Nanobody variants against a MafI family immunity protein

The target, a MafI family immunity protein from Bacteroidota: MKTLVNALLRLIEIAKILGLDDRDLENAKEFLMHNEFGLCFDTIITQMYEYDIEIDNDFYESISKIGERMNLKQESYSFMKELIRDESNVPKPVKDELARIIAGLIE

The starting nanobody (VHH): EVQLVESGGGLVQPGRSLTLSCAASGSSIRYSVMGWYRQAPGKQRELVAAIILDIAKYADSVKGRFTISRDNAKNSIYLQMNSLRPEDTALYYCARISLSPSGENYWGQGTQVTVSS

Predicted complex (target, then binder):
């Protein structure tokens, strides 16, 4: 339970870094807060796929481990492999937001 | 879930340089916010440098002298400390910083840096 919750929280954090819209992140967090682990997971992966958000192999392995932990068939998340790119291309507006966030940590 | 081990601290003279290393294991730090904190005796722990992707930010007290970097292949971050001053004397901690209000930071054990004549 706690290990799965921590994995989903981490997935949400990485999805934000990779550029998933705040609305989708908030919806996923709300599902997680209400113990809707499947809906949380599905929201993240389907919205990342819908917006063609690039990922790497490490992120896919995290998705795969979560899917296995939840006893999901591989086919329900393996479509995310199509988003794997050799170079992650984080959009500039997301990088600008991240820069503001970490600058605020120091102040 | 992640373990952080700092190394590279020591005793150095003012004006010299030192490189701290932080090796992470158990989880990738590729997309993590990572940082170096320091705590001098009797003072609060302060964040002196942070990095996410290729973005780095520094406290004013170290800007221009310290450089944080990350090596994803080694799953490690580094702190290059140049032009060291006695006031840089502190216990330096590597951290994985949570951006979630309810999330917890992960800390290393710390490595001591002493700058003295």

The site is mostly helical. Target I14, I17, L18, L98, I102 and L105 form a hydrophobic surface, accompanied by charged R10, E13, D56 and K95. The binder's CDR1 reaches target R10 and D56, CDR2 covers target I17 and the helix around I102, and CDR3 meets target E13 and I101. Framework L47 rests against target L105 and I106.

Numbering is sequential along each chain, with no antibody scheme, and residues belong to the binder unless marked as the target's. All structures and binding outcomes here are computed, and none has been measured.

Y31H+I55F, spanning CDR1 and CDR2, is predicted to bind far worse than the start. Y31 lies against target I14, I17 and L18 and hydrogen bonds to target D56, while I55 sits on target K95, A99 and I102. Histidine offers less hydrophobic surface and phenylalanine adds bulk, but the mutant has no reliable pose, and either change could be responsible.

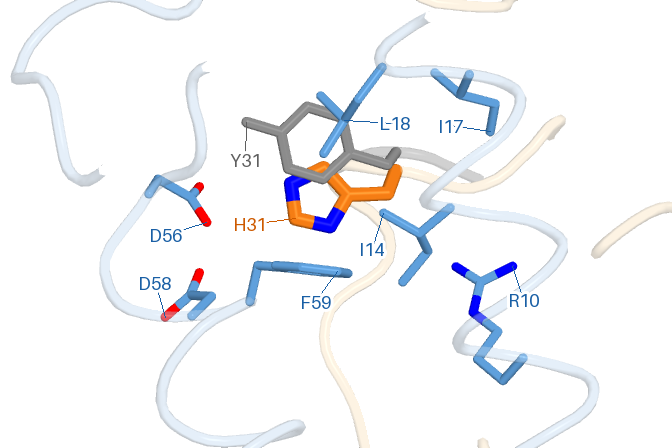
Y31H laid onto the earlier pose near target I14, I17, L18 and D56, with the old side chain gray, the new one orange and target residues blue. Dashes in these pictures mark polar contacts in a single prediction; the text follows the consensus of the predictions, so the two can differ.

L99W in CDR3 ranks far lower than the start. The leucine contacts target I101, and with tryptophan the binder cannot be placed with confidence. The large, rigid indole may not fit where a leucine does.

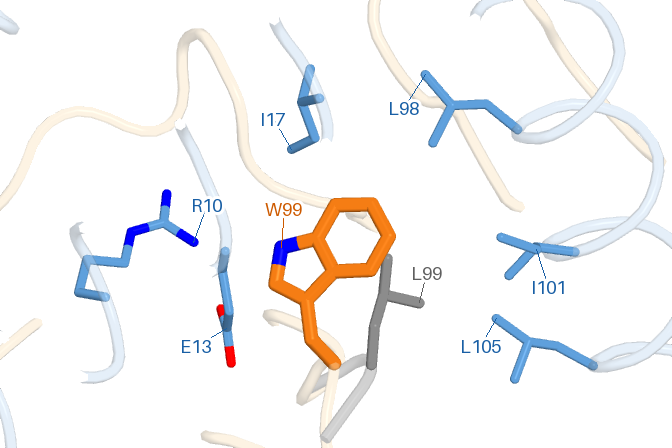
L99W overlaid on the earlier pose, with target E13, I101 and L105.

I52L+I55T, both in CDR2, is expected to hurt badly. I52 nestles among target I17, L98 and I102, next to the patch under I55. Leucine moves a branch point and threonine puts a hydroxyl into a nonpolar contact, but no dependable structure emerges to show the effect of either.

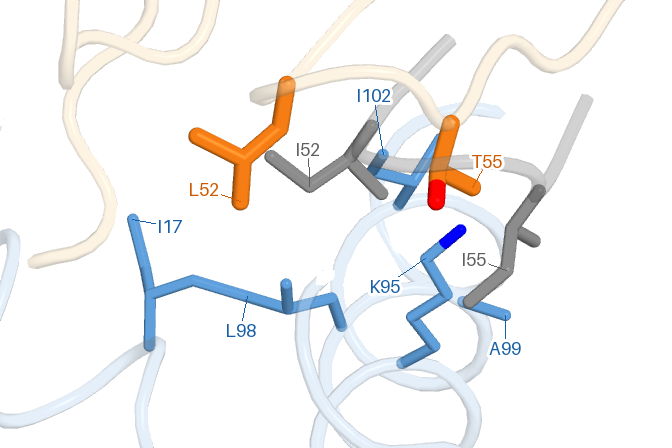
I52L+I55T with target I17, K95, L98, A99 and I102.

I55T alone also ranks far below the start, again with an uncertain pose. This change is therefore enough for a large loss, and I52L remains unjudged. Target A99, I102 and the aliphatic stem of K95 probably offer a hydroxyl little in return for the water it gives up.

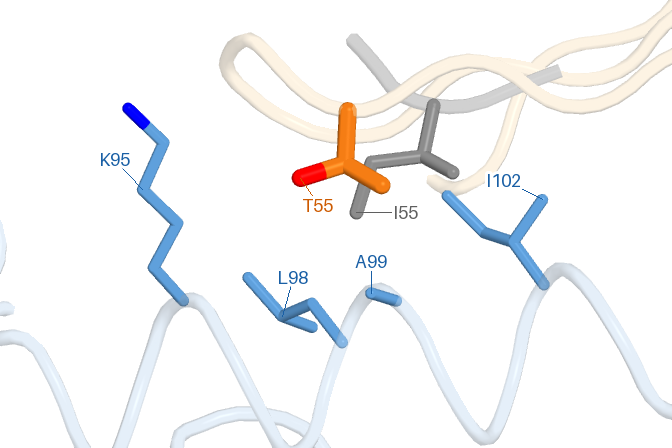
I55T beside target K95, L98, A99 and I102.

I55V+K57E in CDR2 is predicted to bind better and becomes the best design so far. V55 keeps target K95 and A99 but lets go of I102, and E57 keeps target I102 and A103 but leaves A99. Elsewhere, A50 gains target I102, Y31 loses target I17, and S98 loses its hydrogen bond to target E13. These trades do not clearly explain the gain, and neither change can take the credit alone. Still, valine is about the size of threonine, which suggests that polarity was the trouble with I55T.

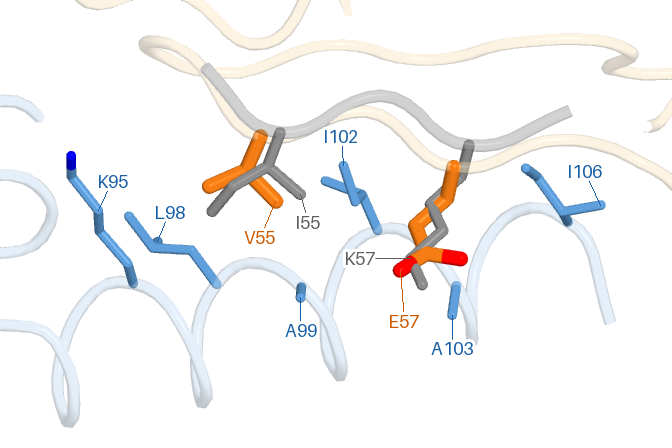
I55V+K57E along target K95, A99, I102 and A103.

On that new background, V55T+A56T is predicted to weaken binding. T55 retains target A99 but loses target K95, while position 56 only grazes target I102 before and after. This fits a preference for a nonpolar residue at 55, although A56T may contribute.

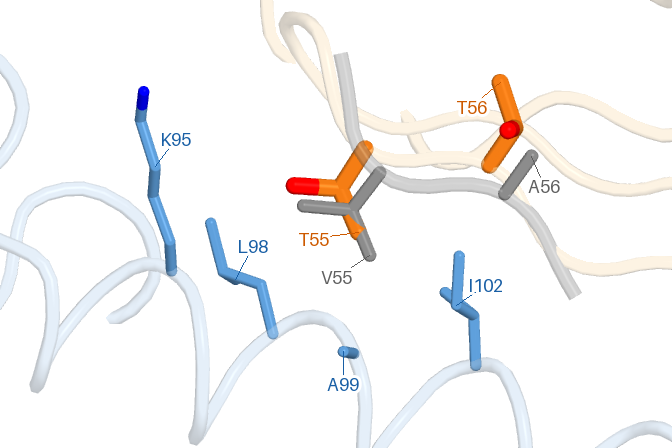
V55T+A56T with target K95, L98, A99 and I102.

With S28Q in CDR1, predicted affinity is lower. Serine just brushes target R10, and glutamine adds only a glancing approach to target D58. Such marginal contacts do not explain the drop.

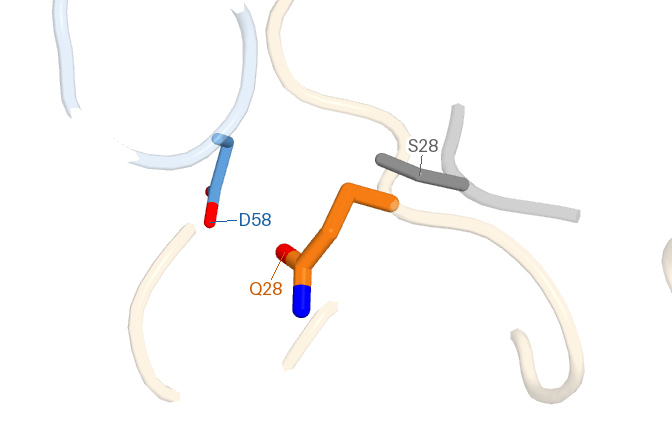
S28Q near target D58.

Y31F+Y58L ranks far lower than the best design so far. F31 still lies on target I14, L18 and D56 and also reaches target I17, but without a hydroxyl it loses the hydrogen bond to target D56. The backbone hydrogen bond to target R10 goes too. Position 58 in CDR2 hardly meets target I106 either way, so the lost polar contacts are the likelier cause, though Y58L cannot be excluded.

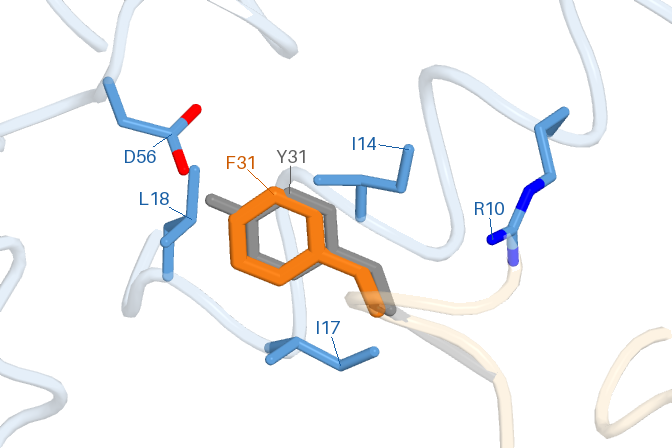
Y31F among target R10, I14, I17, L18 and D56.

Y31N is predicted to weaken binding sharply, and no trustworthy pose results. Asparagine can hydrogen bond, but it is probably too short to reach target D56 as tyrosine does, and it has no ring to cover target I14 and L18.

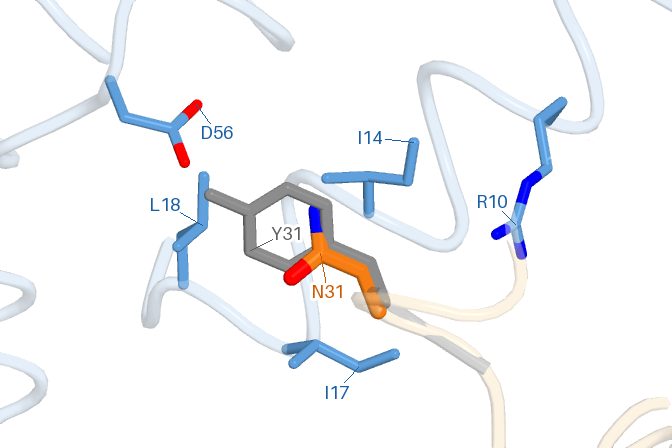
Y31N placed on the earlier pose, with target R10, I14, L18 and D56.

I52V is expected to help, and it joins I55V+K57E in the best design so far. Valine touches the same target residues as isoleucine, I17, L98 and I102, so the contacts alone give no reason. Perhaps removing one carbon eases a tight fit while preserving the beta-branched hydrophobic shape.

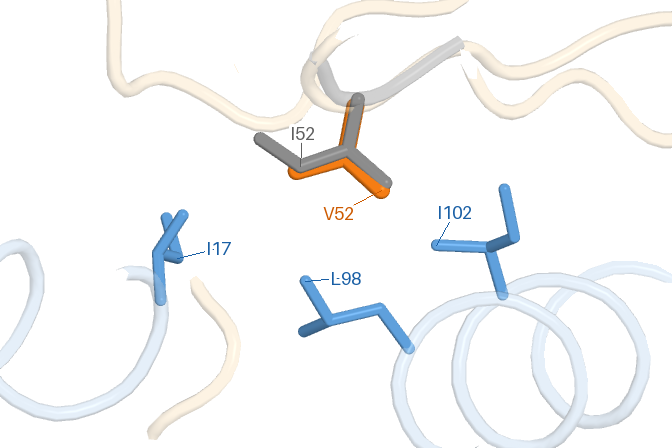
I52V against target I17, L98 and I102.

For Y31R+Y58K, predicted affinity is far lower. The binder's placement becomes uncertain, so new contacts cannot be read. Arginine could in principle pair with target D56, but a flexible charged chain seems a poor substitute for a ring on target I14 and L18. Y58 was only skimming target I106, and its share of the loss is unknown.

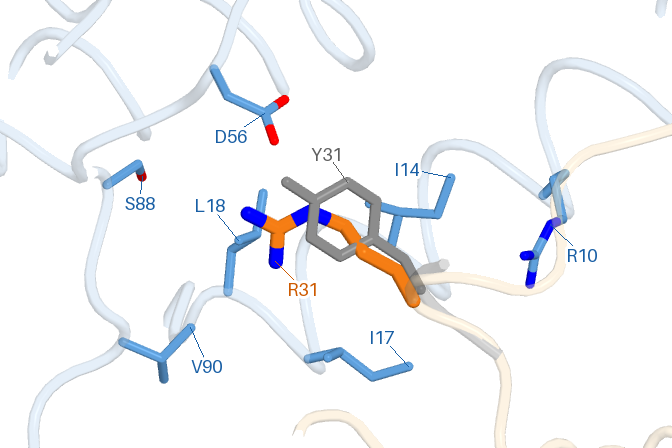
Y31R superimposed on the earlier pose, near target I14, I17, L18 and D56.

E57L is predicted to bind much worse. E57 lies against target I102 and A103, which might seem to suit leucine, yet the mutant yields no convincing complex. The contacts leave this unexplained, a reminder that nonpolar neighbours do not always call for a nonpolar residue.

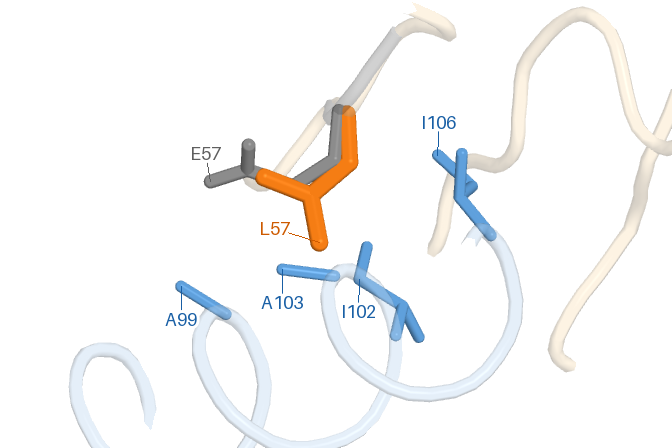
E57L set on the earlier pose beside target A99, I102, A103 and I106.

I97W in CDR3 ranks far lower. In the best design so far, I97 makes only faint contact with target E13 and L105, and the tryptophan version has no well-defined pose. Its bulk may crowd the interface or disturb the shape of the loop.

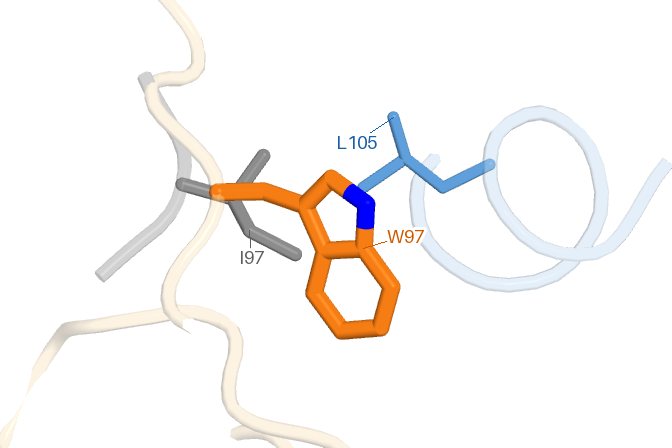
I97W next to target L105.

L99Y is expected to hurt greatly. L99 leans on target E13 and hydrogen bonds to it through the backbone, whereas Y99 lies against target K16 and the binder shifts. As with tryptophan, an aromatic ring here seems too large for the original arrangement.

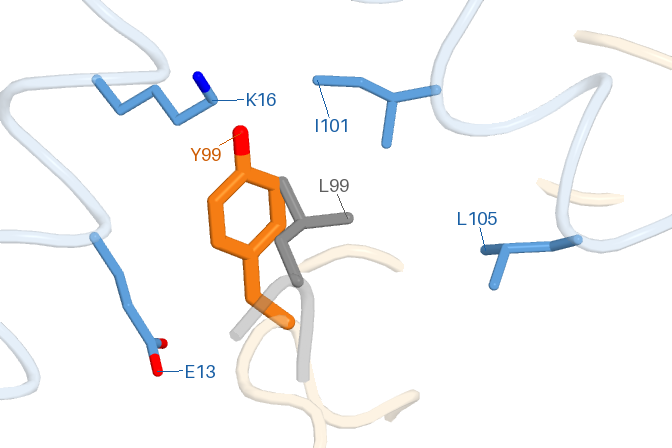
L99Y with target E13, K16, I101 and L105.

Y31L+S98R is predicted to bind far worse. Leucine stays hydrophobic but cannot supply tyrosine's hydrogen bond to target D56. S98 in CDR3 scarcely reaches target E13, and with the pose unresolved there is no evidence that arginine pairs with it. The loss matches the other replacements of Y31, although these two changes are not separated.

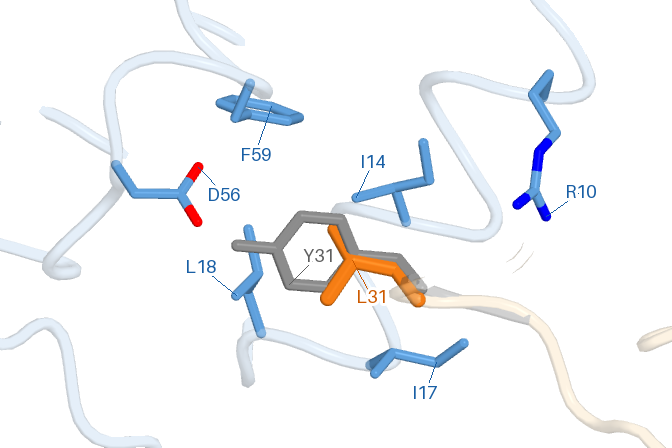
Y31L laid onto the earlier pose among target I14, I17, L18, D56 and F59.

S100E+G103L in CDR3 is predicted to strengthen binding greatly, and both changes are carried forward. Neither original residue has a consistent contact with the target. Now E100 forms a salt bridge with target K29, and L103 settles on target N6 and L9. The gain plausibly comes from widening the interface with a charge pair and a hydrophobic contact, though how it divides between them is unknown.

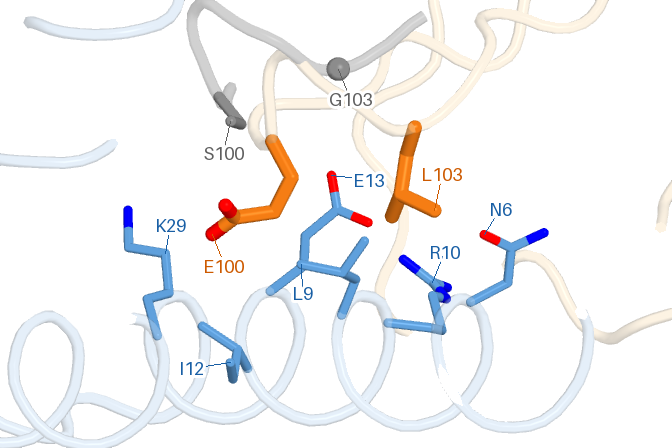
S100E+G103L with target N6, L9, I12 and K29.

R30K in CDR1 ranks about the same as that new best design so far, so R30 stays. Both side chains form salt bridges with target D56 and D58, suggesting that either long, positive residue serves this acidic patch.

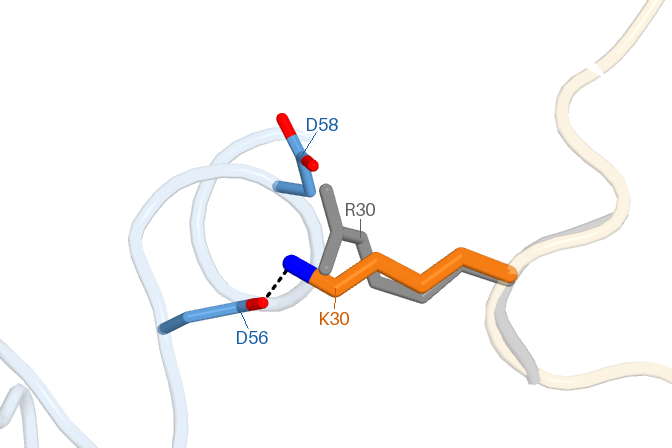
R30K facing target D56 and D58.

With E57W+L99D, predicted affinity is far lower. W57 keeps target I102 and trades target A103 for I106. D99 gains a salt bridge with target K16, but gives up leucine's contact with target I101 and its backbone hydrogen bond to target E13, placing a negative charge beside that glutamate. Elsewhere, Y31, V55 and I97 pick up target F59, L98 and L105 respectively. Against that, Y31 loses its backbone bond to target R10, V33 loses target I102, and L47 loses target L105. Charge repulsion and rearranged packing may both contribute.

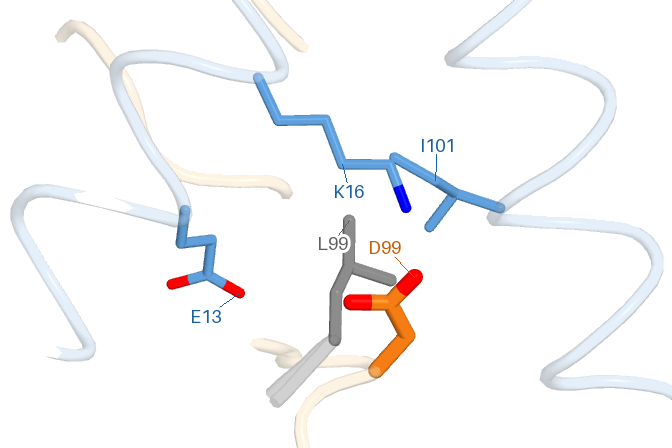
L99D near target E13, K16 and I101.

The best design overall is I52V+I55V+K57E+S100E+G103L, which has a confidently modelled interface and is predicted to bind far better than the start.

Its sequence: EVQLVESGGGLVQPGRSLTLSCAASGSSIRYSVMGWYRQAPGKQRELVAAIVLDVAEYADSVKGRFTISRDNAKNSIYLQMNSLRPEDTALYYCARISLEPSLENYWGQGTQVTVSS

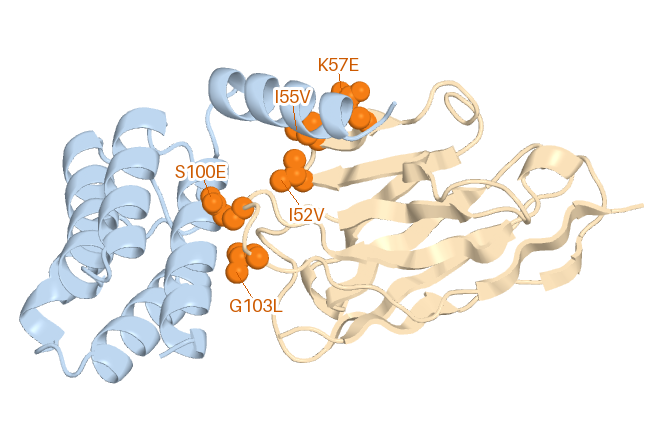
The whole final complex, with the target pale blue, the binder pale orange and side chains that differ from the start as orange spheres.

For this target, the predictions favor tyrosine at 31, with its ring on target I14 and L18 and its hydroxyl at target D56. Beside it, they accept arginine or lysine at 30 for target D56 and D58. In CDR2 they favor compact hydrophobic residues, valine at 52 and, together with glutamate at 57, valine at 55. The modelled interface also uses S32 at target R10, D54 at target K95, and V33, L47, A50 and L53 on the hydrophobic surface, though none of these is varied. In CDR3 the favored set is leucine at 99, glutamate at 100 for target K29, and leucine at 103 for target N6 and L9.

The predictions disfavor replacing Y31, as well as threonine at 55, leucine at 57, glutamine at 28 and large aromatics at 97 or 99. An acidic side chain at 99, next to target E13, is probably also best avoided.